Q: The target is a sulfotransferase family protein from Cytobacillus: MTKRMPEIVAKNMMMPFYIPLFSTNFPYVLLWVPKNGCTIVNKWFMYHIGAAGDLSQLNVEMTHNYREFVLRKRSGYDVELKEELLNGEKPIVKIVRNPYRRAVSSFYHALSGDWLIKQLGSTVLEGMSFTSYLLKLKSFGESIHELDKHIAPQYTIGEEQTPIHYVRLENLQHELMDLERIAGLKASPMNEIARSSHHFSSRMKLEGDYANRVISFVYDEDLPTVNSLLNEETKALVEEIFAVDLHFYGYKLGEY

The starting binder is a nanobody: QVQLQESGGGLVQAGGSLRLSCAASGTTVSISNMGWYRQAPGKERELVASILTRGYKTYADSVKGRFTISRDNAKNTVYLQMNSLKPEDTAVYYCAVSLFGRPRSGTLEVYWGQGTQVTVSS

The predicted pose of the binder on its target:
């Protein structure tokens, strides 16, 4: 039958700032990682547990506030979640993303605020090139897994030791609907849940060879597209730095 | 190759019981998402019960308290115990397995059995 999850693996999944989504009335435990569609996944969860209210009024801040100040502050949440991970019957689901696309999203996130970019040796005003960003990440070696999850690999140490169902961001809506059908959840209004896109993609309009161009989030209104940042050198760096994500989650080399 | 064989259907009086069996090959039921579906004439196929990979069980509202899904790992078989049967339960019952791999294509693969008829007389 199902083996107990090792204590250390459960502990690794319960990271303080990225705690899994869990409820007694929900058939799954959802492991989420920054830059992997968190808003849509949170709205979907809130809908199925009866916490979403009017979906047309549910925004990014409301989903964040629910998770951080209502859900995880509920008395007994951490204890019940740990017990569910160790001995529970709910399938564990993790949302994963193409490592090339995630690396670009993480790069723009790092450029957008001083707290991360300063750890990478720059400032918001100075910016970084994508190549310099990747070279800095490479310099961390194995300690890259200890970095903030916005820029660290998606892989959680030890997760291969337990059965996890993976949902790919590249097919998120269909795969969430598959999970609904399998567990007998009512079909959600996915069009409304998926409508909230206020992120960097609307600014990613520049085509060209931008991998070595210093980009400042303050001074550059239009940002390079994913294709404009990925050349032979930066693809090779992504492949080296995020090898565990590419291999473990089954993404093909060079495809994004 | 995944193959599913249902058995245990038949004719039963209202209030009676039946146990459906689904013998699987080409997949291991103890680590698979297994489900029982039913389709009455002129109706869409609907989920009746499921047992998920870690053992979590789900039921359609119409059968809660009356039906129980279970599995026998040694026989690689999933069961549906149907008690307090009603004429509304009359349908062809299908076993299904839903397989998810590591994310390469994102494609859900569903394999179906041939079905077994359950008829509940009033």
């Amino acid at each position: 039958m199902t083996k107990r999850m090792p204590e250390i693996v459960a502990k690794n999944m319960m990271m303080p700032f990225y705690i899994p989504l869990f409820s007694t009335n929900f058939p799954y435990v959802l492991l989420w990682v920054p830059k992997n569609g968190c808003t849509i996944v949170n709205k979907w969860f809130m809908y199925h547990i009866g916490a979403a209210g009017d979906l047309s009024q549910l925004n990014v801040e409301m989903t964040h506030n629910y998770r951080e100040f209502v859900l995880r502050k509920r008395s007994g949440y951490d204890v019940e979640l740990k017990e569910e991970l160790l001995n529970g019957e709910k399938p564990i689901v993790k949302i994963v993303r193409n490592p090339y696309r995630r690396a670009v999203s993480s790069f723009y996130h790092a450029l957008s605020g001083d707290w991360l970019i300063k750890q990478l040796g720059s400032t918001v005003l100075e910016g970084m090139s994508f190549t310099s960003y990747l070279l800095k990440l490479k310099s961390f070696g194995e300690s890259i897994h200890e970095l903030d999850k916005h820029i660290a690999p998606q892989y959680t140490i030890g997760e291969e030791q337990t059965p996890i169902h993976y949902v790919r961001l590249e097919n998120l809506q269909h795969e969430l609907m598959d999970l609904e059908r399998i567990a007998g959840l009512k079909a959600s209004p996915m069009n409304e849940i998926a409508r909230s896109s206020h992120h960097f993609s609307s600014r990613m309009k520049l085509e060209g060879d931008y991998a070595n161009r210093v980009i400042s989030f303050v001074y550059d209104e239009d940002l390079p597209t994913v294709n404009s940042l990925l050349n032979e050198e930066t693809k090779a760096l992504v492949e080296e730095i995020f090898a565990v994500d590419l291999h473990f989650y089954g993404y093909k080399l060079g495809e994004y | 190759q995944v193959q599913l064989q249902e058995s245990g259907g038949g004719l039963v009086q209202a209030g009676g019981s039946l146990r459906l069996s689904c013998a699987a090959s080409g997949t291991t039921v103890s680590i698979s998402n297994m489900g029982w579906y039913r389709q009455a004439p002129g109706k869409e196929r609907e989920l009746v019960a499921s047992i998920l990979t870690r053992g979590y069980k789900t039921y359609a509202d119409s059968v809660k308290g009356r039906f129980t899904i279970s599995r026998d790992n040694a026989k690689n078989t999933v069961y549906l115990q149907m008690n307090s049967l009603k004429p509304e339960d009359t349908a062809v019952y299908y076993c299904a397995v839903s397989l998810f791999g590591r994310p390469r294509s994102g494609t859900l693969e569903v394999y179906w059995g041939q079905g077994t008829q359950v008829t509940v007389s009033s």

How does it sit on the target?

A: All structures and binding outcomes here are computed predictions, not laboratory measurements. Numbering runs sequentially along each chain. The binder's N33, S50, L52, S98, F100 and L108 surround the target's helical I182. CDR2 lies against the target's G88–P91 loop, and CDR3 reaches its strand residues H165, Y166 and R168.

Q: Should I prioritize I31→N/V110→T when choosing which binders to make?

A: Neither I31 in CDR1 nor V110 in CDR3 steadily touches the target. Still, deprioritize it: predicted binding falls sharply. The mutant has no reliable placement, which the contacts don't explain.

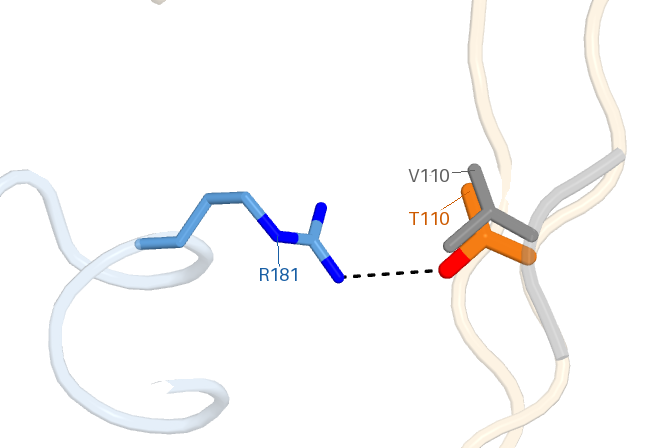
V110→T is shown near target R181, with the old side chain gray, the new one orange and target residues blue. In every panel, a dashed line is a polar contact in that particular model; the text counts only contacts that most of the models share.

Q: Is the binder worse after R54→Q than the running best is?

A: R54 in CDR2 hydrogen-bonds to the target backbone at E84, L85, G88 and K90. The mutant is predicted to bind far worse, with no clear pose. Shorter, neutral glutamine probably cannot bridge the carbonyls that arginine reaches.

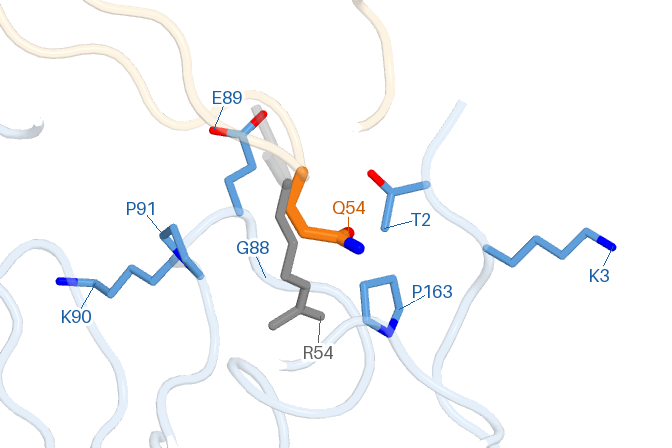
R54→Q is overlaid on the earlier pose beside target G88–P91.

Q: If L99→I/R102→G were made, would it lose grip?

A: Neither CDR3 residue has a lasting target contact. The predicted grip tightens, making this the running best. G102 grazes target Y166, while I99 still has no partner. Binder T53 gains a hydrogen bond to target H165 and binder F100 meets target L179, though binder R104 loses its backbone bond to target R168. Glycine may let the loop settle, but neither change is tested alone.

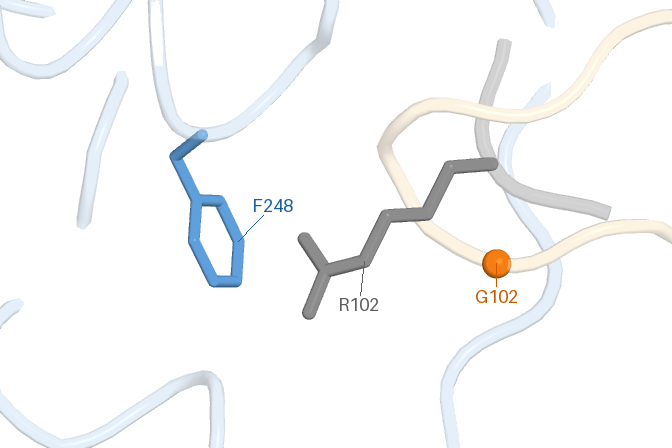
R102→G is shown near target F248.

Q: Is binding lower or higher after adding T107→G?

A: T107 in CDR3 makes no consistent contact. Predicted binding is higher, so the change is kept. G107 brushes target H165, Y166 and E175. Binder R104 regains its bond to target R168 and binder F100 reaches target P91, while binder T53 and S98 lose contacts. Removing the branched side chain may let the loop lie closer to the strand.

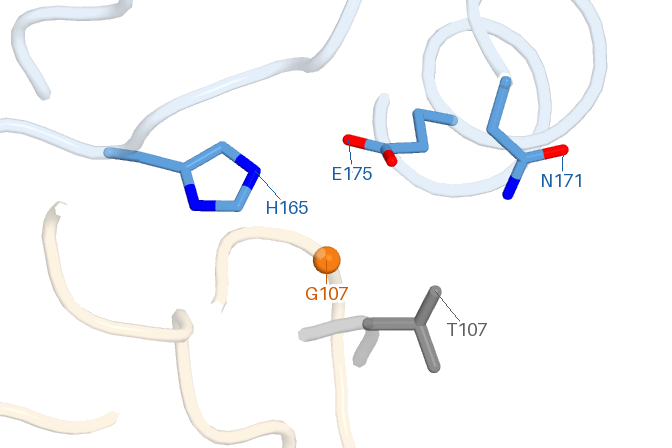
T107→G is shown with target H165, N171 and E175.

Q: How would T58→V change the interaction?

A: T58 in CDR2 rests against target A183. The predicted interaction stays about the same, so threonine remains. Similarly shaped valine makes the same contact, suggesting that the hydroxyl adds little.

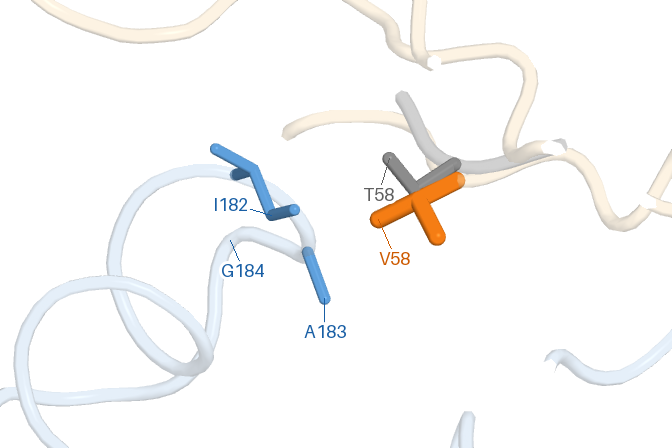
T58→V is shown beside target I182, A183 and G184.

Q: Should I prioritize S32→N/V110→T?

A: S32 in CDR1 has no regular partner, and V110 only skims target R181. Prioritize it: predicted binding rises, and both changes join the running best. T110 hydrogen-bonds to that arginine, while N32 makes no steady contact. Binder L52 and T53 regain target Y28 and H165, respectively, though contacts with target P91 and Y249 are lost from CDR3. The new hydroxyl plausibly helps, but its effect is not isolated, and it fared badly alongside I31→N.

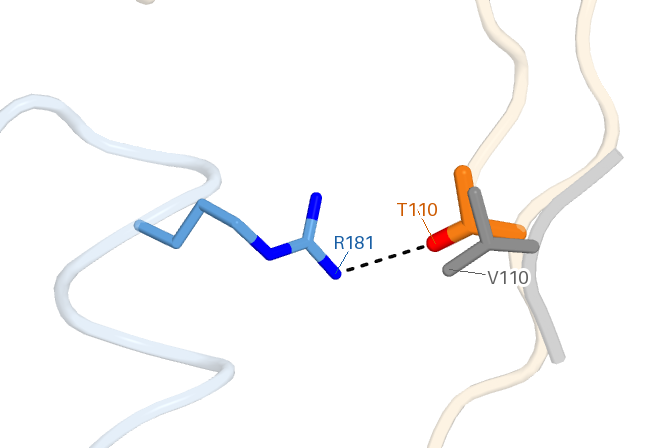
V110→T is shown with target R181.

Q: Is the binder worse after S50→F?

A: S50 in CDR2 hydrogen-bonds to the backbone of target I182. Predicted binding is far worse, and no dependable pose emerges. Phenylalanine cannot make that bond and probably crowds the helix.

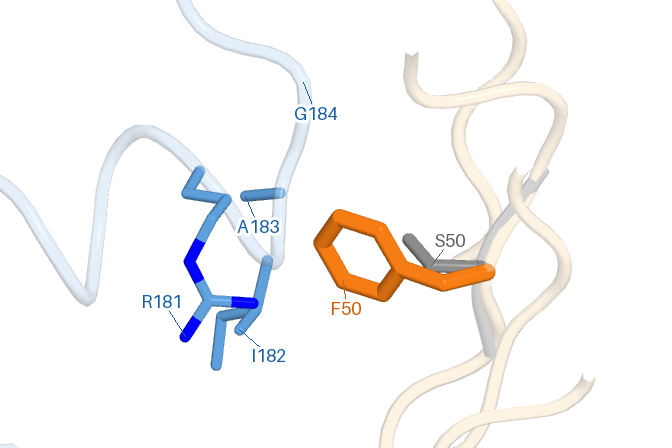
S50→F is overlaid on the earlier pose beside target R181–G184.

Q: Would I31→N/E109→K lose grip?

A: Neither I31 nor CDR3's E109 steadily engages the target. The expected grip is about the same, and neither change is kept. Both new residues stay unengaged; binder Y37 meets target R181, and binder R54 stops resting on target G88. Since I31→N is tolerated here, the earlier loss apparently depends on the surrounding sequence.

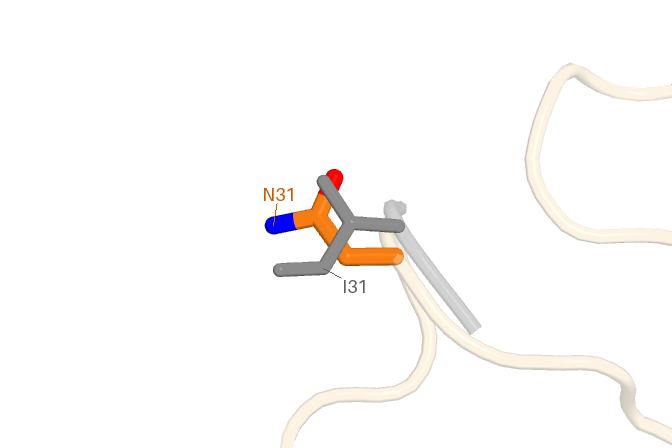
I31→N is shown with no target residue close enough to draw.

Q: Is binding lower or higher after N33→V/E109→K?

A: N33 in CDR1 leans on target I182, while E109 has no steady partner. Predicted binding is essentially the same, so the running best stands. V33 keeps that contact, which apparently needs no amide. Binder Y37 and L108 pick up target R181 and H165, perhaps offsetting contacts lost by binder L52 and T53.

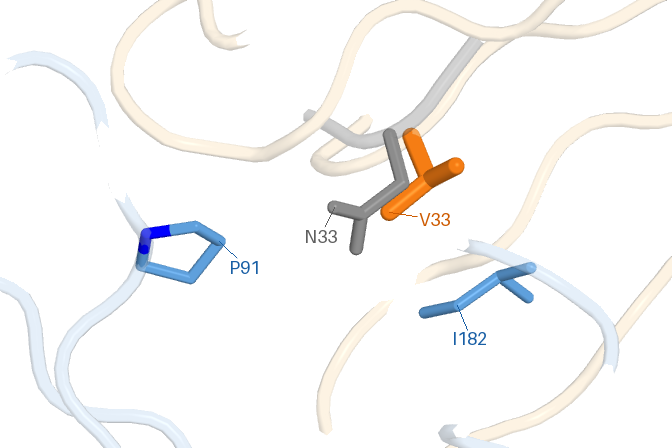
N33→V is shown with target P91 and I182.

Q: How would R104→S/G106→Q change the interaction?

A: In CDR3, R104 hydrogen-bonds through its backbone to target R168, bonds to the target's H247 backbone and touches its G250. G106 grazes target Y166 and R168. The changes would greatly weaken the predicted interaction, leaving no trustworthy pose. Serine may lack the reach, or glutamine may crowd the loop; their effects cannot be separated.

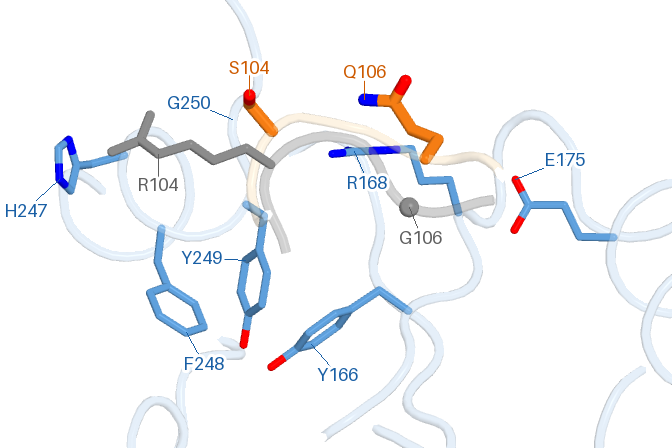
R104→S/G106→Q is overlaid on the earlier pose near target Y166, R168 and H247–G250.

Q: Should I prioritize S50→A/P103→R?

A: S50 bonds to the target's I182 backbone. P103 in CDR3 sits against target Y166 and F248, its backbone bonding to target R168. Deprioritize this mutant: predicted binding drops steeply, with no settled placement. Losing either the hydroxyl or proline's rigid fit against the aromatic rings could be responsible.

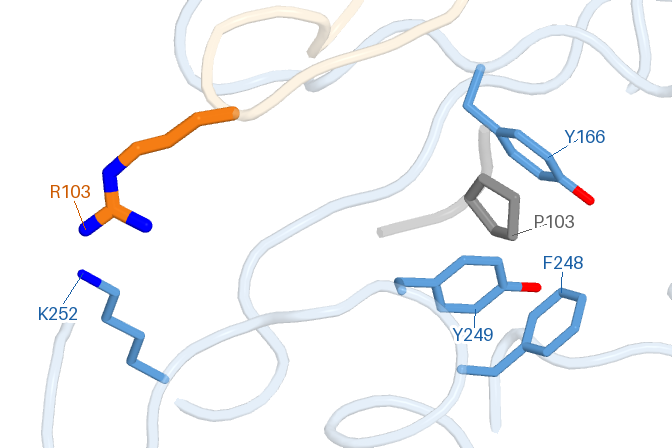
P103→R is overlaid on the earlier pose near target Y166, F248, Y249 and K252.

Q: Is the binder worse after R54→S?

A: R54 still makes its hydrogen bonds to the target backbone and lies along target G88–I92. The mutant is predicted to bind far worse and cannot be placed reliably. As with glutamine, polarity alone seems no substitute for arginine's reach and charged tip.

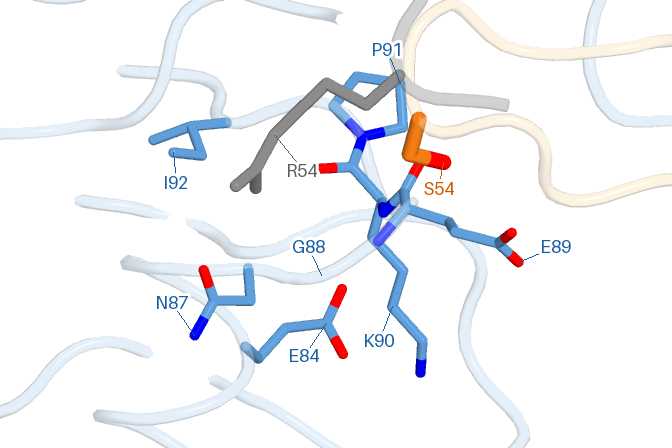
R54→S is overlaid on the earlier pose beside target E84 and N87–I92.

Q: If R104→W were made, would it lose grip?

A: R104 bonds to target R168 and H247 and touches target G250. The modelled grip loosens greatly. Tryptophan keeps only the G250 contact. Binder R54 also loses its bonds to target E84, L85 and G88 and approaches the target's like-charged R4, suggesting that the whole binder shifts without this CDR3 anchor.

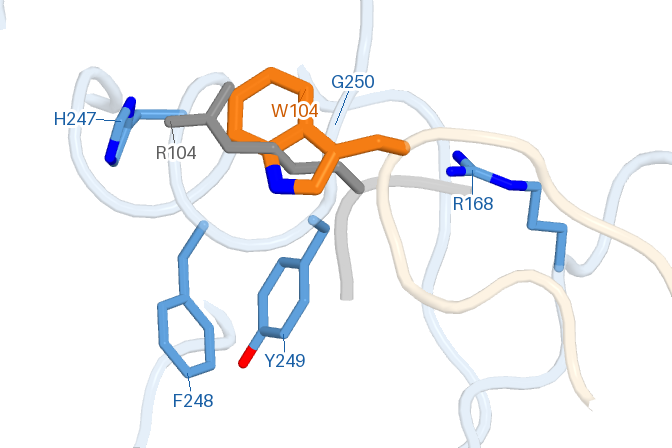
R104→W is shown with target R168 and H247–G250.

Q: Is binding lower or higher after R54→F/Y56→I?

A: R54 bonds to the target backbone around G88. Nearby, Y56 lies on target P27, E89 and K90, pairing backbones with E89. Predicted binding is much lower, without a convincing pose. Losing arginine's hydrogen bonds could suffice, so the effect of Y56→I is unknown.

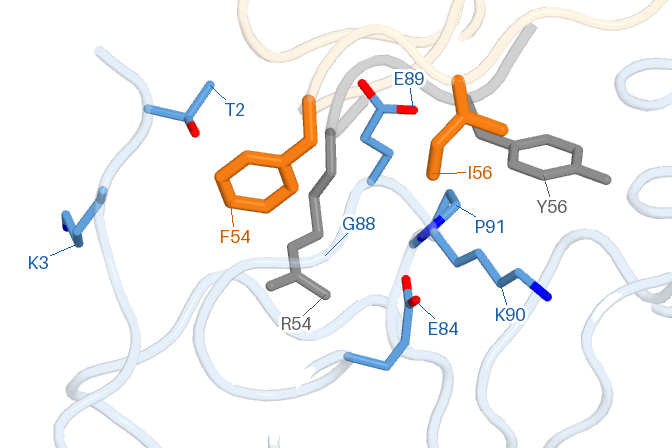
R54→F/Y56→I is overlaid on the earlier pose near target E84 and G88–P91.

Q: How would S50→F/F100→W change the interaction?

A: S50 bonds to the target's I182 backbone, and F100 in CDR3 nestles among target H165, L179 and I182. The predicted interaction weakens greatly, and no firm pose remains. S50→F does this alone, so little can be inferred about tryptophan.

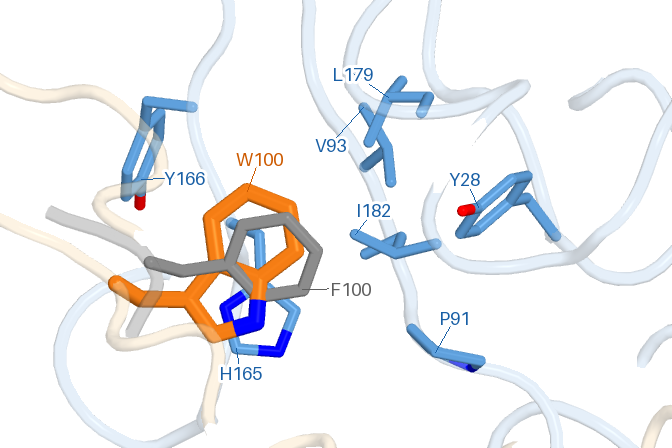
F100→W is overlaid on the earlier pose among target Y28, H165, L179 and I182.

Q: Which design is best overall?

A: The one carrying S32→N/L99→I/R102→G/T107→G/V110→T, which has a confidently modelled interface and is predicted to bind far better than the start: QVQLQESGGGLVQAGGSLRLSCAASGTTVSINNMGWYRQAPGKERELVASILTRGYKTYADSVKGRFTISRDNAKNTVYLQMNSLKPEDTAVYYCAVSIFGGPRSGGLETYWGQGTQVTVSS

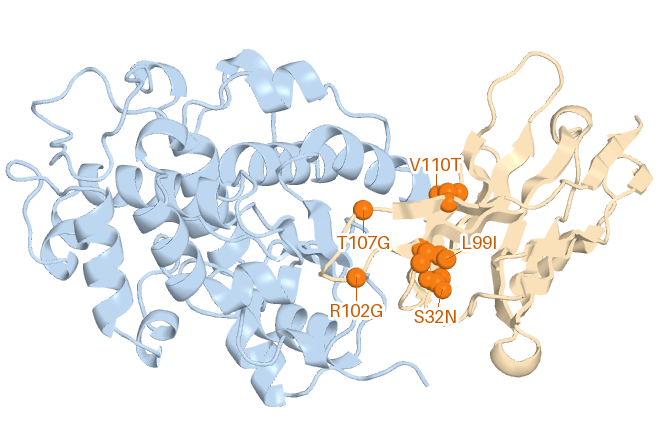
The final complex shows the target in pale blue and the binder in pale orange, with changed side chains as orange spheres.

Q: What does this target want from a binder?

A: The predictions favor hydrogen bonds to the target's backbone from binder R54, S50 and R104. They also favor designs that cover target I182 with nonpolar L52, F100 and L108, rest Y56 on the target's loop and fit P103 against its aromatics, although none of those binder residues is tested alone.

In CDR3 they favor glycine at 107 and, with less certain credit, glycine at 102 and threonine at 110 facing target R181. Binder positions 33 and 58 appear to tolerate valine. They argue against bulk at 50, against replacing the arginine at 54 or 104, and against assuming that residues without target contacts are safe to change.